# Reading a nanobody's interface with a Trm112 family protein

The starting design is a nanobody set against the leucine-rich N-terminal helix and nearby loops of a Trm112 family protein from a Verrucomicrobiota bacterium.

Target: MEETLLELLCAPLSHAALRMASSTELRQINSRIQQRLIRNRDGSILDIELDGSLLCESEKTCYPIRDGLPVLVPGEAFDWPLTS

Starting binder: QVQLVESGGGLVQAGGSLRLSCAASGITLYNSVNGWYRQAPGKERELVAGILPVSDSTYYADSVKGRFTISRDNAKNTVYLQMNSLKPEDTAVYYCAALRFYRGATYYWGQGTQVTVSS

In silico complex, binder last:
């Protein structure tokens, strides 16, 4: 079936397409958050696990979902997958 | 137990108006992407209008721009579709949908409400 509602969401600056992180990807992200290995673009180290994440393949970034809310804010983005 | 219940459909003359309502229970619509889809006989279901969580940014299919307005009343946990200047081509079953983000993305659907536009 069509996933058109999800397609209404896009990256805030690039307007690039987003997808949901898989359950496996989310577990990997949350493991790195617990290790304090994820820094967002505002410079903050994430220390609270996410409810989900929206991944932008073209940017190589994720945007957090917190309390069921997509946080599509440039400063809240973080690199994923981690390169270093 | 998530439930979306549409109402407001019916028979209307071309040029007329209808307002569809979708009352939700078991989810908070403020935190979801909400939309209205429609499906005419023999056609694929299509997204007609959508409204984003928090920002209330809206989307409309080209075929309905300027005629339809989606809105959300968070106090009543209800999303609306105001349909003006209706055309026979708008005849379809209209479905309320919500996309919830909790440990993944899940679509919820209403039962549908029939809109019939006659000349």
């Amino acid at each position: 079936m069509e996933e058109t509602l999800l397609e209404l969401l896009c990256a805030p600056l690039s307007h690039a397409a987003l997808r949901m992180a898989s359950s496996t990807e989310l577990r990997q992200i949350n493991s790195r958050i617990q290790q304090r290995l994820i820094r967002n673009r505002d410079g903050s180290i994430l220390d609270i696990e996410l409810d989900g994440s929206l991944l932008c393949e073209s940017e190589k970034t994720c945007y957090p979902i917190r309390d069921g809310l997509p946080v599509l804010v440039p400063g809240e983005a973080f690199d994923w997958p981690l390169t270093s | 137990q998530v439930q979306l219940v549409e109402s407001g459909g019916g028979l209307v003359q071309a040029g007329g108006s209808l307002r569809l309502s979708c009352a939700a229970s078991g989810i908070t619509l403020y935190n979801s992407v909400n939309g209205w889809y429609r499906q005419a006989p023999g056609k694929e279901r299509e997204l007609v209008a959508g409204i984003l969580p928090v920002s209330d940014s809206t989307y409309y299919a080209d075929s309905v721009k300027g005629r339809f307005t989606i809105s959300r009343d968070n106090a009543k946990n209800t999303v609306y579709l105001q349909m003006n200047s209706l055309k026979p081509e708008d005849t379809a079953v209209y479905y309320c949908a919500a996309l919830r983000f909790y440990r993944g993305a899940t679509y919820y659907w209403g039962q549908g409400t029939q809109v019939t536009v006659s000349s």

All structures and binding outcomes here are computed, not measured. Numbering runs sequentially along each chain, without an antibody scheme.

Binder Val33, Tyr37, Leu47, Leu52, Tyr59, Leu99 and Tyr107 gather around the helix, which carries target Leu5, Leu6 and Leu8. In CDR3, Phe101 lies among hydrophobic target side chains, and Arg103 forms a backbone-to-backbone hydrogen bond with target Asp51. Each variant carries substitutions in the incumbent, the best binder so far.

## The CDRs and the target's leucines

Binder Pro53 touches target Leu69, Leu99 touches target Leu5 and Leu6, and Ala105 meets target Met20. Do Pro53Leu, Leu99Lys and Ala105Gln together enhance binding? No, predicted binding is greatly diminished. The model finds no reliable placement for the binder. Burying lysine among leucines may be costly, but no substitution is isolated.

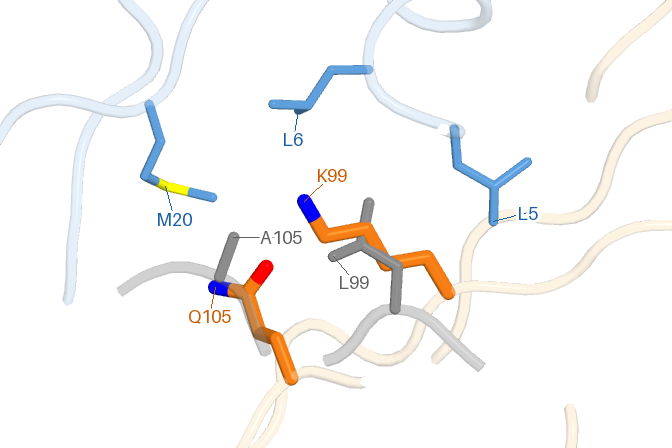
Leu99Lys and Ala105Gln near target Leu5, Leu6 and Met20, with old side chains gray, new ones orange and target residues blue. In every panel, a dashed line is a polar contact in that particular model; the text goes by what most predictions agree on, which may be fewer bonds.

Binder Tyr30 has no consistent target contact. How does Tyr30Phe compare with the incumbent? It probably matches it. Phenylalanine also stays clear, so the hydroxyl seems dispensable.

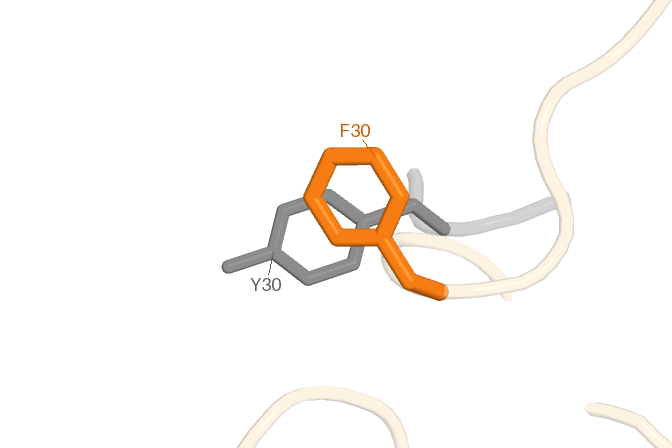
Tyr30Phe, with no target residue close enough to draw.

Binder Tyr59 rests on target Leu8. How would you rate Tyr59Leu? Harmful, most likely. Leucine still reaches Leu8, but may cover it less well than a broad ring.

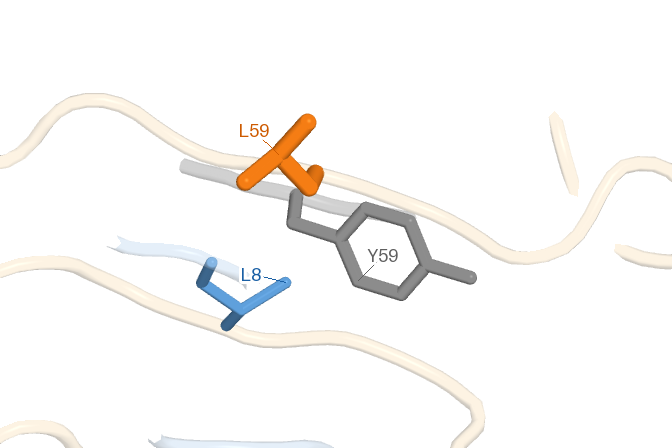
Tyr59Leu beside target Leu8.

## The target's loops and helix

Binder Asn31 only grazes target Asp67, Gly68 and Leu69. Which way does binding move with Asn31Lys? Upward, in the prediction, making this the incumbent. Lysine forms a salt bridge with Asp67, hydrogen-bonds to its backbone and lies against Gly68 and Leu69. Its length and positive charge probably suit this acidic loop.

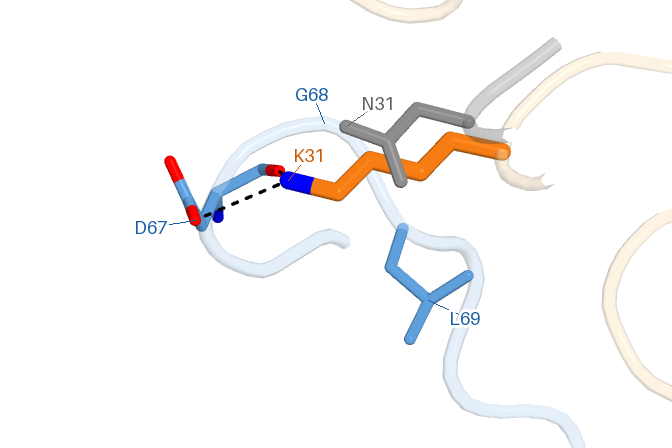
Asn31Lys with target Asp67, Gly68 and Leu69.

Binder Phe101 contacts target Leu6, Leu9, Met20, Ile65 and Pro70. Does the Phe101Leu variant bind more or less avidly? About equally, by prediction, so the incumbent stays. Leucine loses Leu6 and Leu9, while binder Tyr102 gains target Asp51 and Gly68 and the Arg103 backbone bond is regained, perhaps in compensation.

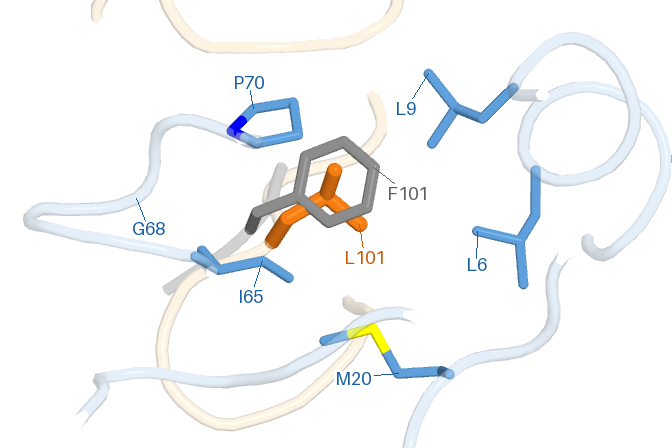
Phe101Leu among target Leu6, Leu9, Met20, Ile65 and Pro70.

Binder Val33 sits against target Leu5 and Leu9. Does Val33Ile enhance binding? No, predicted binding is essentially unaltered. Isoleucine meets the same leucines, its extra carbon apparently adding little.

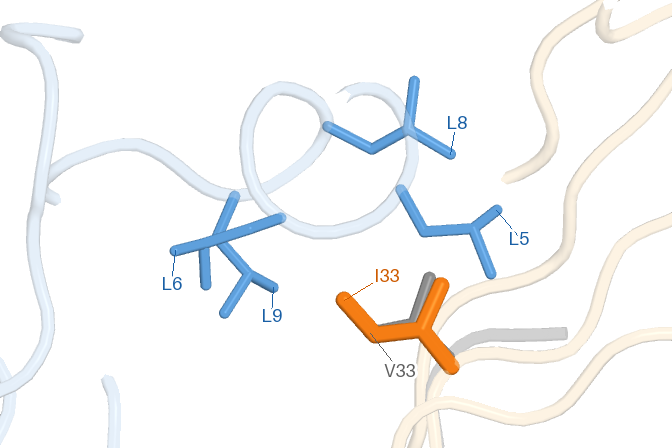
Val33Ile near target Leu5 and Leu9.

Binder Tyr30 is free of the target, Phe101 occupies its hydrophobic patch, and Tyr107 touches target Leu5 and hydrogen-bonds to the Leu5 and Leu6 backbone. How do Tyr30Arg, Phe101Leu and Tyr107Glu together compare with the incumbent? The variant probably outperforms it, and all three carry forward. Arg30 brushes target Leu69, Leu101 keeps target Ile65 and Pro70, and Glu107 merely skims Leu5. Binder Tyr102 and Arg103 engage target Asp51, while Lys31 loses its backbone bond. These contacts do not clearly explain the gain, and Phe101Leu alone was neutral.

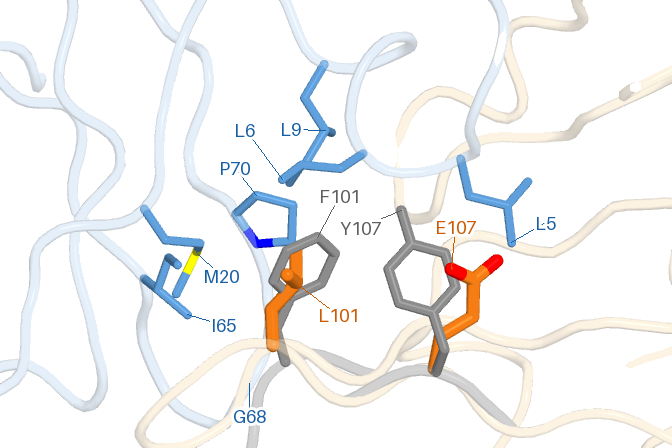
Phe101Leu and Tyr107Glu with target Leu5, Leu6, Ile65 and Pro70.

Binder Pro53 now meets target Pro70, Leu99 meets target Leu5 and Leu6, and Leu101 meets target Ile65 and Pro70. How would you rate Pro53Arg with Leu99Val and Leu101Met? Very harmful, most likely. Val99 and Met101 keep those partners, and Met101 adds target Leu9, but Arg53 only grazes target Leu69. Binder Lys31, Val33 and Tyr102 also shed contacts. Losing proline may reshape CDR2, though the blame cannot be assigned.

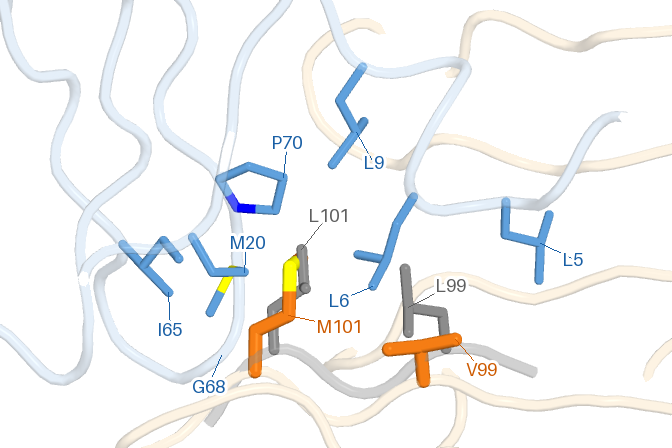
Leu101Met and Leu99Val near target Leu5, Leu6, Leu9, Ile65 and Pro70.

## Around Asp67 and Asp51 of the target

Binder Lys31 pairs with target Asp67 and touches Leu69. Which way does binding move with Lys31Arg? It is predicted to stay flat, so lysine remains. Arginine keeps both interactions and adds a hydrogen bond to the Asp67 backbone, suggesting that either long cation serves.

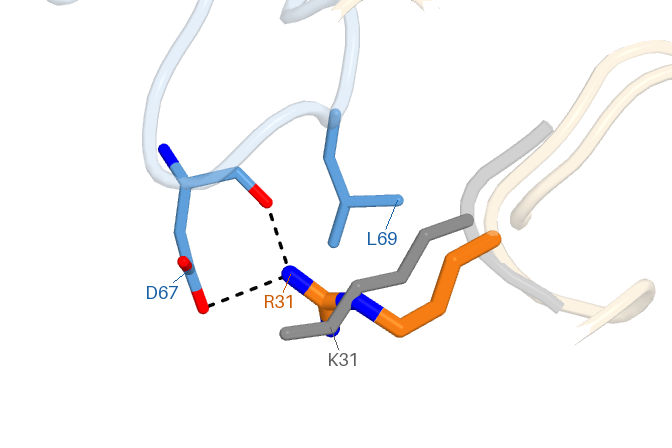
Lys31Arg with target Asp67 and Leu69.

Starting from that same salt-bridged lysine, does the Lys31Asn variant bind more or less avidly? Less avidly, the model predicts. Asparagine touches target Leu69 but loses the bridge, supporting the inference that charge matters here.

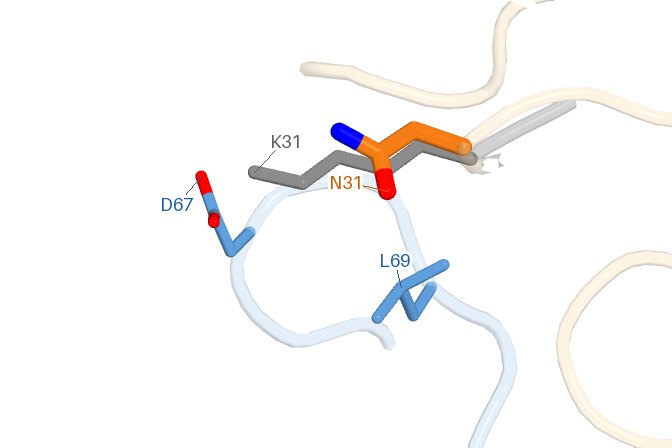
Lys31Asn with target Asp67 and Leu69.

Binder Gly104 lies just within reach of target Met20 and Asp51. Does Gly104Arg enhance binding? Yes, predicted binding is enhanced, and the variant becomes the incumbent. Arginine only brushes Met20, while binder Lys31 regains its bond to the target Asp67 backbone. Attraction to the acidic target or a stiffer CDR3 might contribute, but Arg104's own contacts offer no explanation.

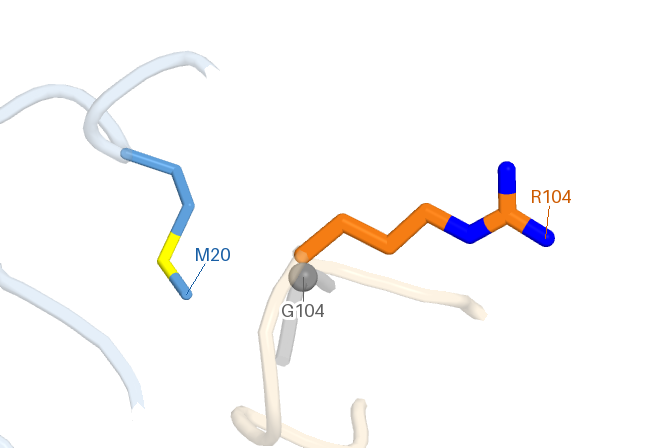
Gly104Arg near target Met20.

## The target's helix and its flanks

Binder Asn34 skims target Leu5, Tyr59 contacts target Glu3 and Leu8, and Leu99 contacts target Leu5 and Leu6. How do Asn34Ser, Tyr59Ala and Leu99Phe together compare with the incumbent? The variant probably underperforms it by a wide margin. Ser34 and Phe99 keep the same partners, Ala59 trades Glu3 for target Met1, and binder Leu47 leaves Leu8. Losing the tyrosine ring plausibly contributes, as Tyr59Leu suggests.

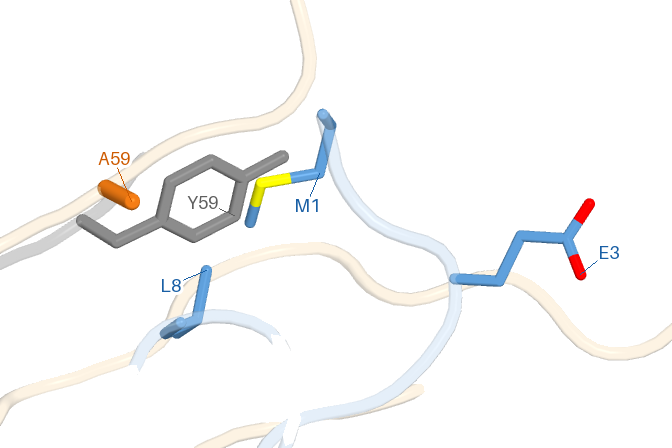
Tyr59Ala with target Met1, Glu3 and Leu8.

Binder Asp56 makes no lasting target contact. How would you rate Asp56Val? Neutral, most likely, and it is not kept. Valine finds no partner either, so the position seems to lie outside the interface.

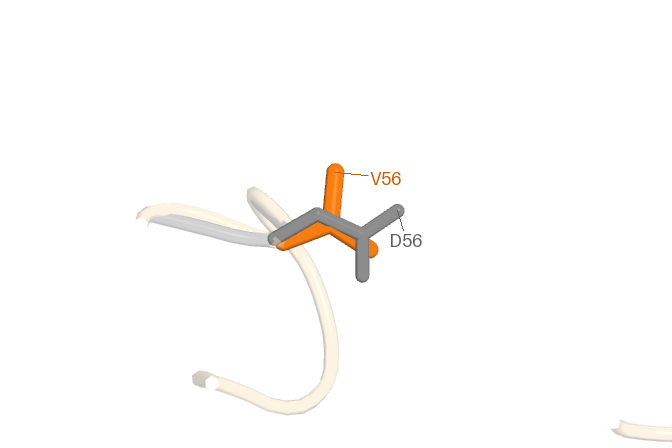
Asp56Val, with no target residue close enough to draw.

Binder Arg30 brushes target Leu69, Gly50 brushes target Leu8, and Glu107 rests on target Leu5. Which way does binding move with Arg30Trp, Gly50Asn and Glu107Tyr? Sharply downward, by prediction. Trp30 and Asn50 press more closely on those partners, and Tyr107 recovers its backbone bonds and reaches target Glu2 and Glu3. However, binder Leu47 and Leu52 both lose Leu8. Asn50 may crowd them out, though it is not tested alone.

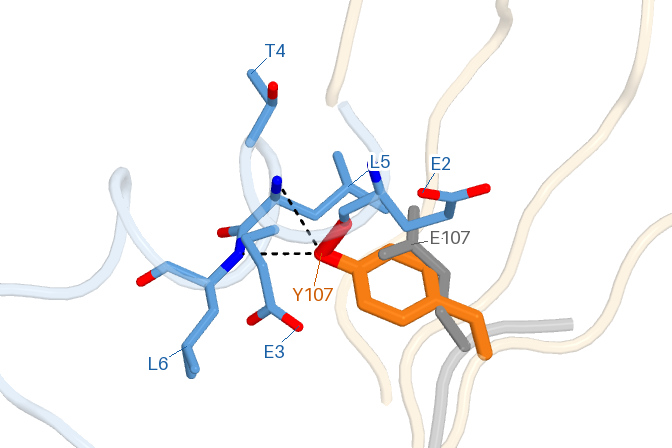
Glu107Tyr with target Glu2, Glu3, Leu5 and Leu6.

Binder Arg30 skims target Leu69, Val33 contacts target Leu5 and Leu9, and Ala98 skims Leu5. With Arg30Gly, Val33Ile and Ala98Asn, does the variant bind more or less avidly? Less avidly, according to the model. These positions keep their partners, but binder Lys31 loses its backbone bond and Pro53 leaves target Pro70. Val33Ile was neutral earlier, which casts suspicion on the other two.

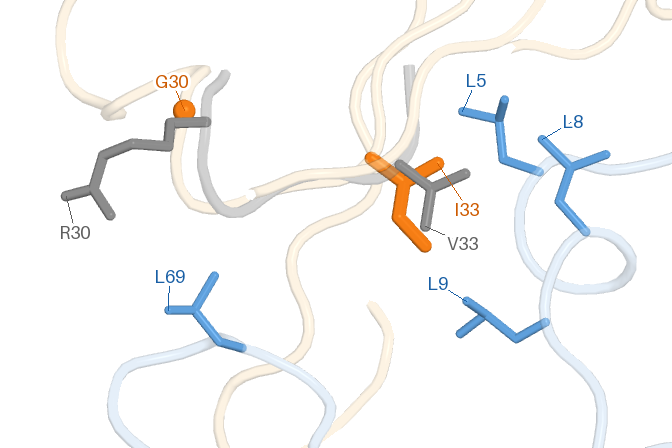
Val33Ile and Arg30Gly near target Leu5, Leu9 and Leu69.

## CDR3 and CDR2

Binder Arg103 bonds to target Asp51, backbone to backbone. Does Arg103Ser enhance binding? No, predicted binding is diminished. The bond survives, so the contacts leave this unexplained. Losing positive charge near an aspartate is one possibility.

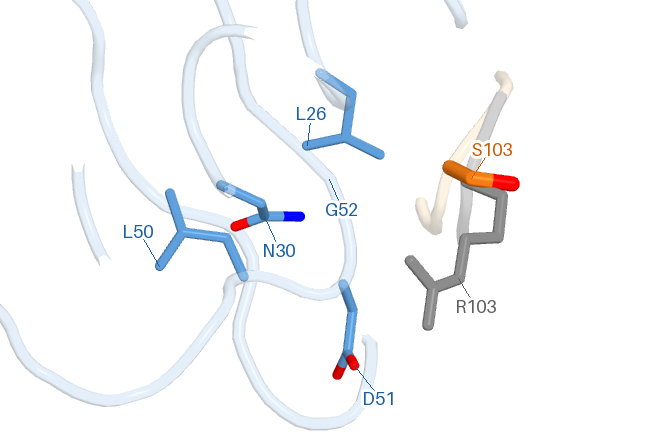
Arg103Ser near target Leu26, Leu50 and Asp51.

Binder Gly50 and Ala98 lightly touch target Leu8 and Leu5, respectively, and Arg103 holds the target Asp51 backbone. How do Gly50Gln, Ala98Val and Arg103Gly together compare with the incumbent? The variant probably falls far below it. No dependable bound arrangement emerges. Crowding at the helix and losing arginine could both contribute.

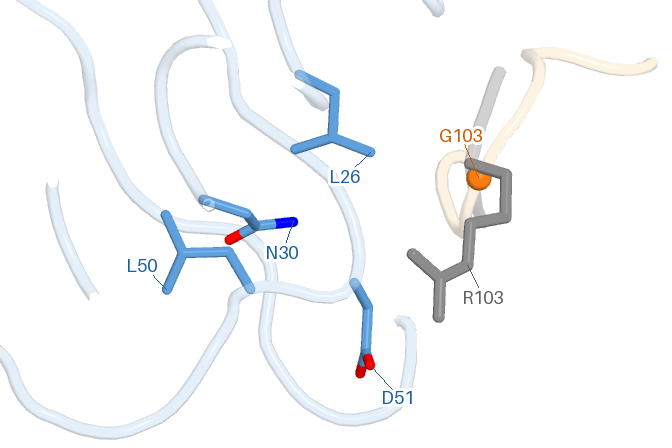
Arg103Gly near target Leu26, Leu50 and Asp51.

Binder Leu52 lies against target Leu8 and Leu9. How would you rate Leu52Gly? Harmful, most likely. Glycine holds neither leucine, and although binder Val33 picks up Leu8, that apparently cannot replace the lost hydrophobic cover.

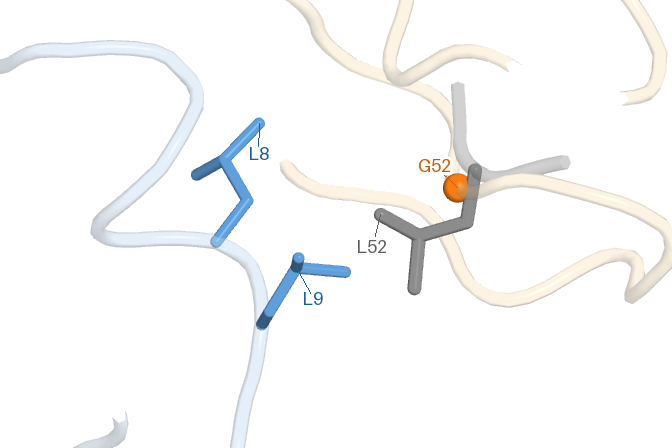
Leu52Gly with target Leu8 and Leu9.

## What the target wants

The best design carries Tyr30Arg, Asn31Lys, Phe101Leu, Gly104Arg and Tyr107Glu. It is predicted to bind far better than the start, with a confidently modelled interface.

Final binder: QVQLVESGGGLVQAGGSLRLSCAASGITLRKSVNGWYRQAPGKERELVAGILPVSDSTYYADSVKGRFTISRDNAKNTVYLQMNSLKPEDTAVYYCAALRLYRRATEYWGQGTQVTVSS

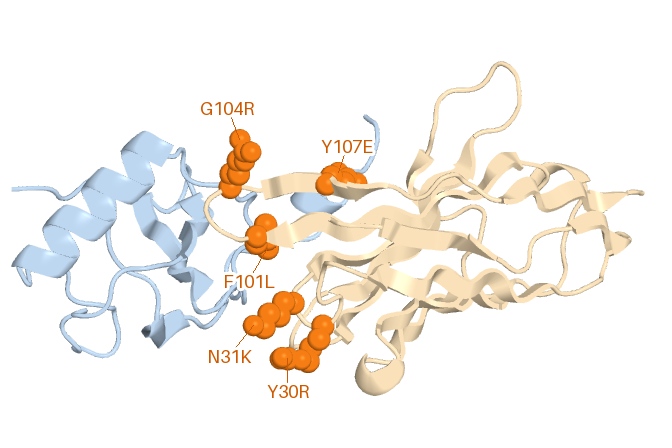
The final complex, with the target pale blue, the binder pale orange and side chains that differ from the start as orange spheres.

The predictions favor hydrophobic cover for target Leu5, Leu6, Leu8 and Leu9. On the binder, that means leucine at 52, tyrosine rather than leucine at 59, and valine or isoleucine at 33, alongside Leu99 and the unvaried Tyr37 and Leu47. Position 101 accepts leucine or phenylalanine against target Pro70.

Around this core, they favor positive side chains: lysine or arginine at 31 to pair with target Asp67, and arginine at 103 and 104, for less certain reasons. Arg30 and Glu107 are supported only in combination.

Avoid removing the charge at 31 or 103, or shrinking 52 or 59. Replacing Pro53 or Leu99 and enlarging Gly50 or Ala98 also look risky, although these changes appear only in combined variants.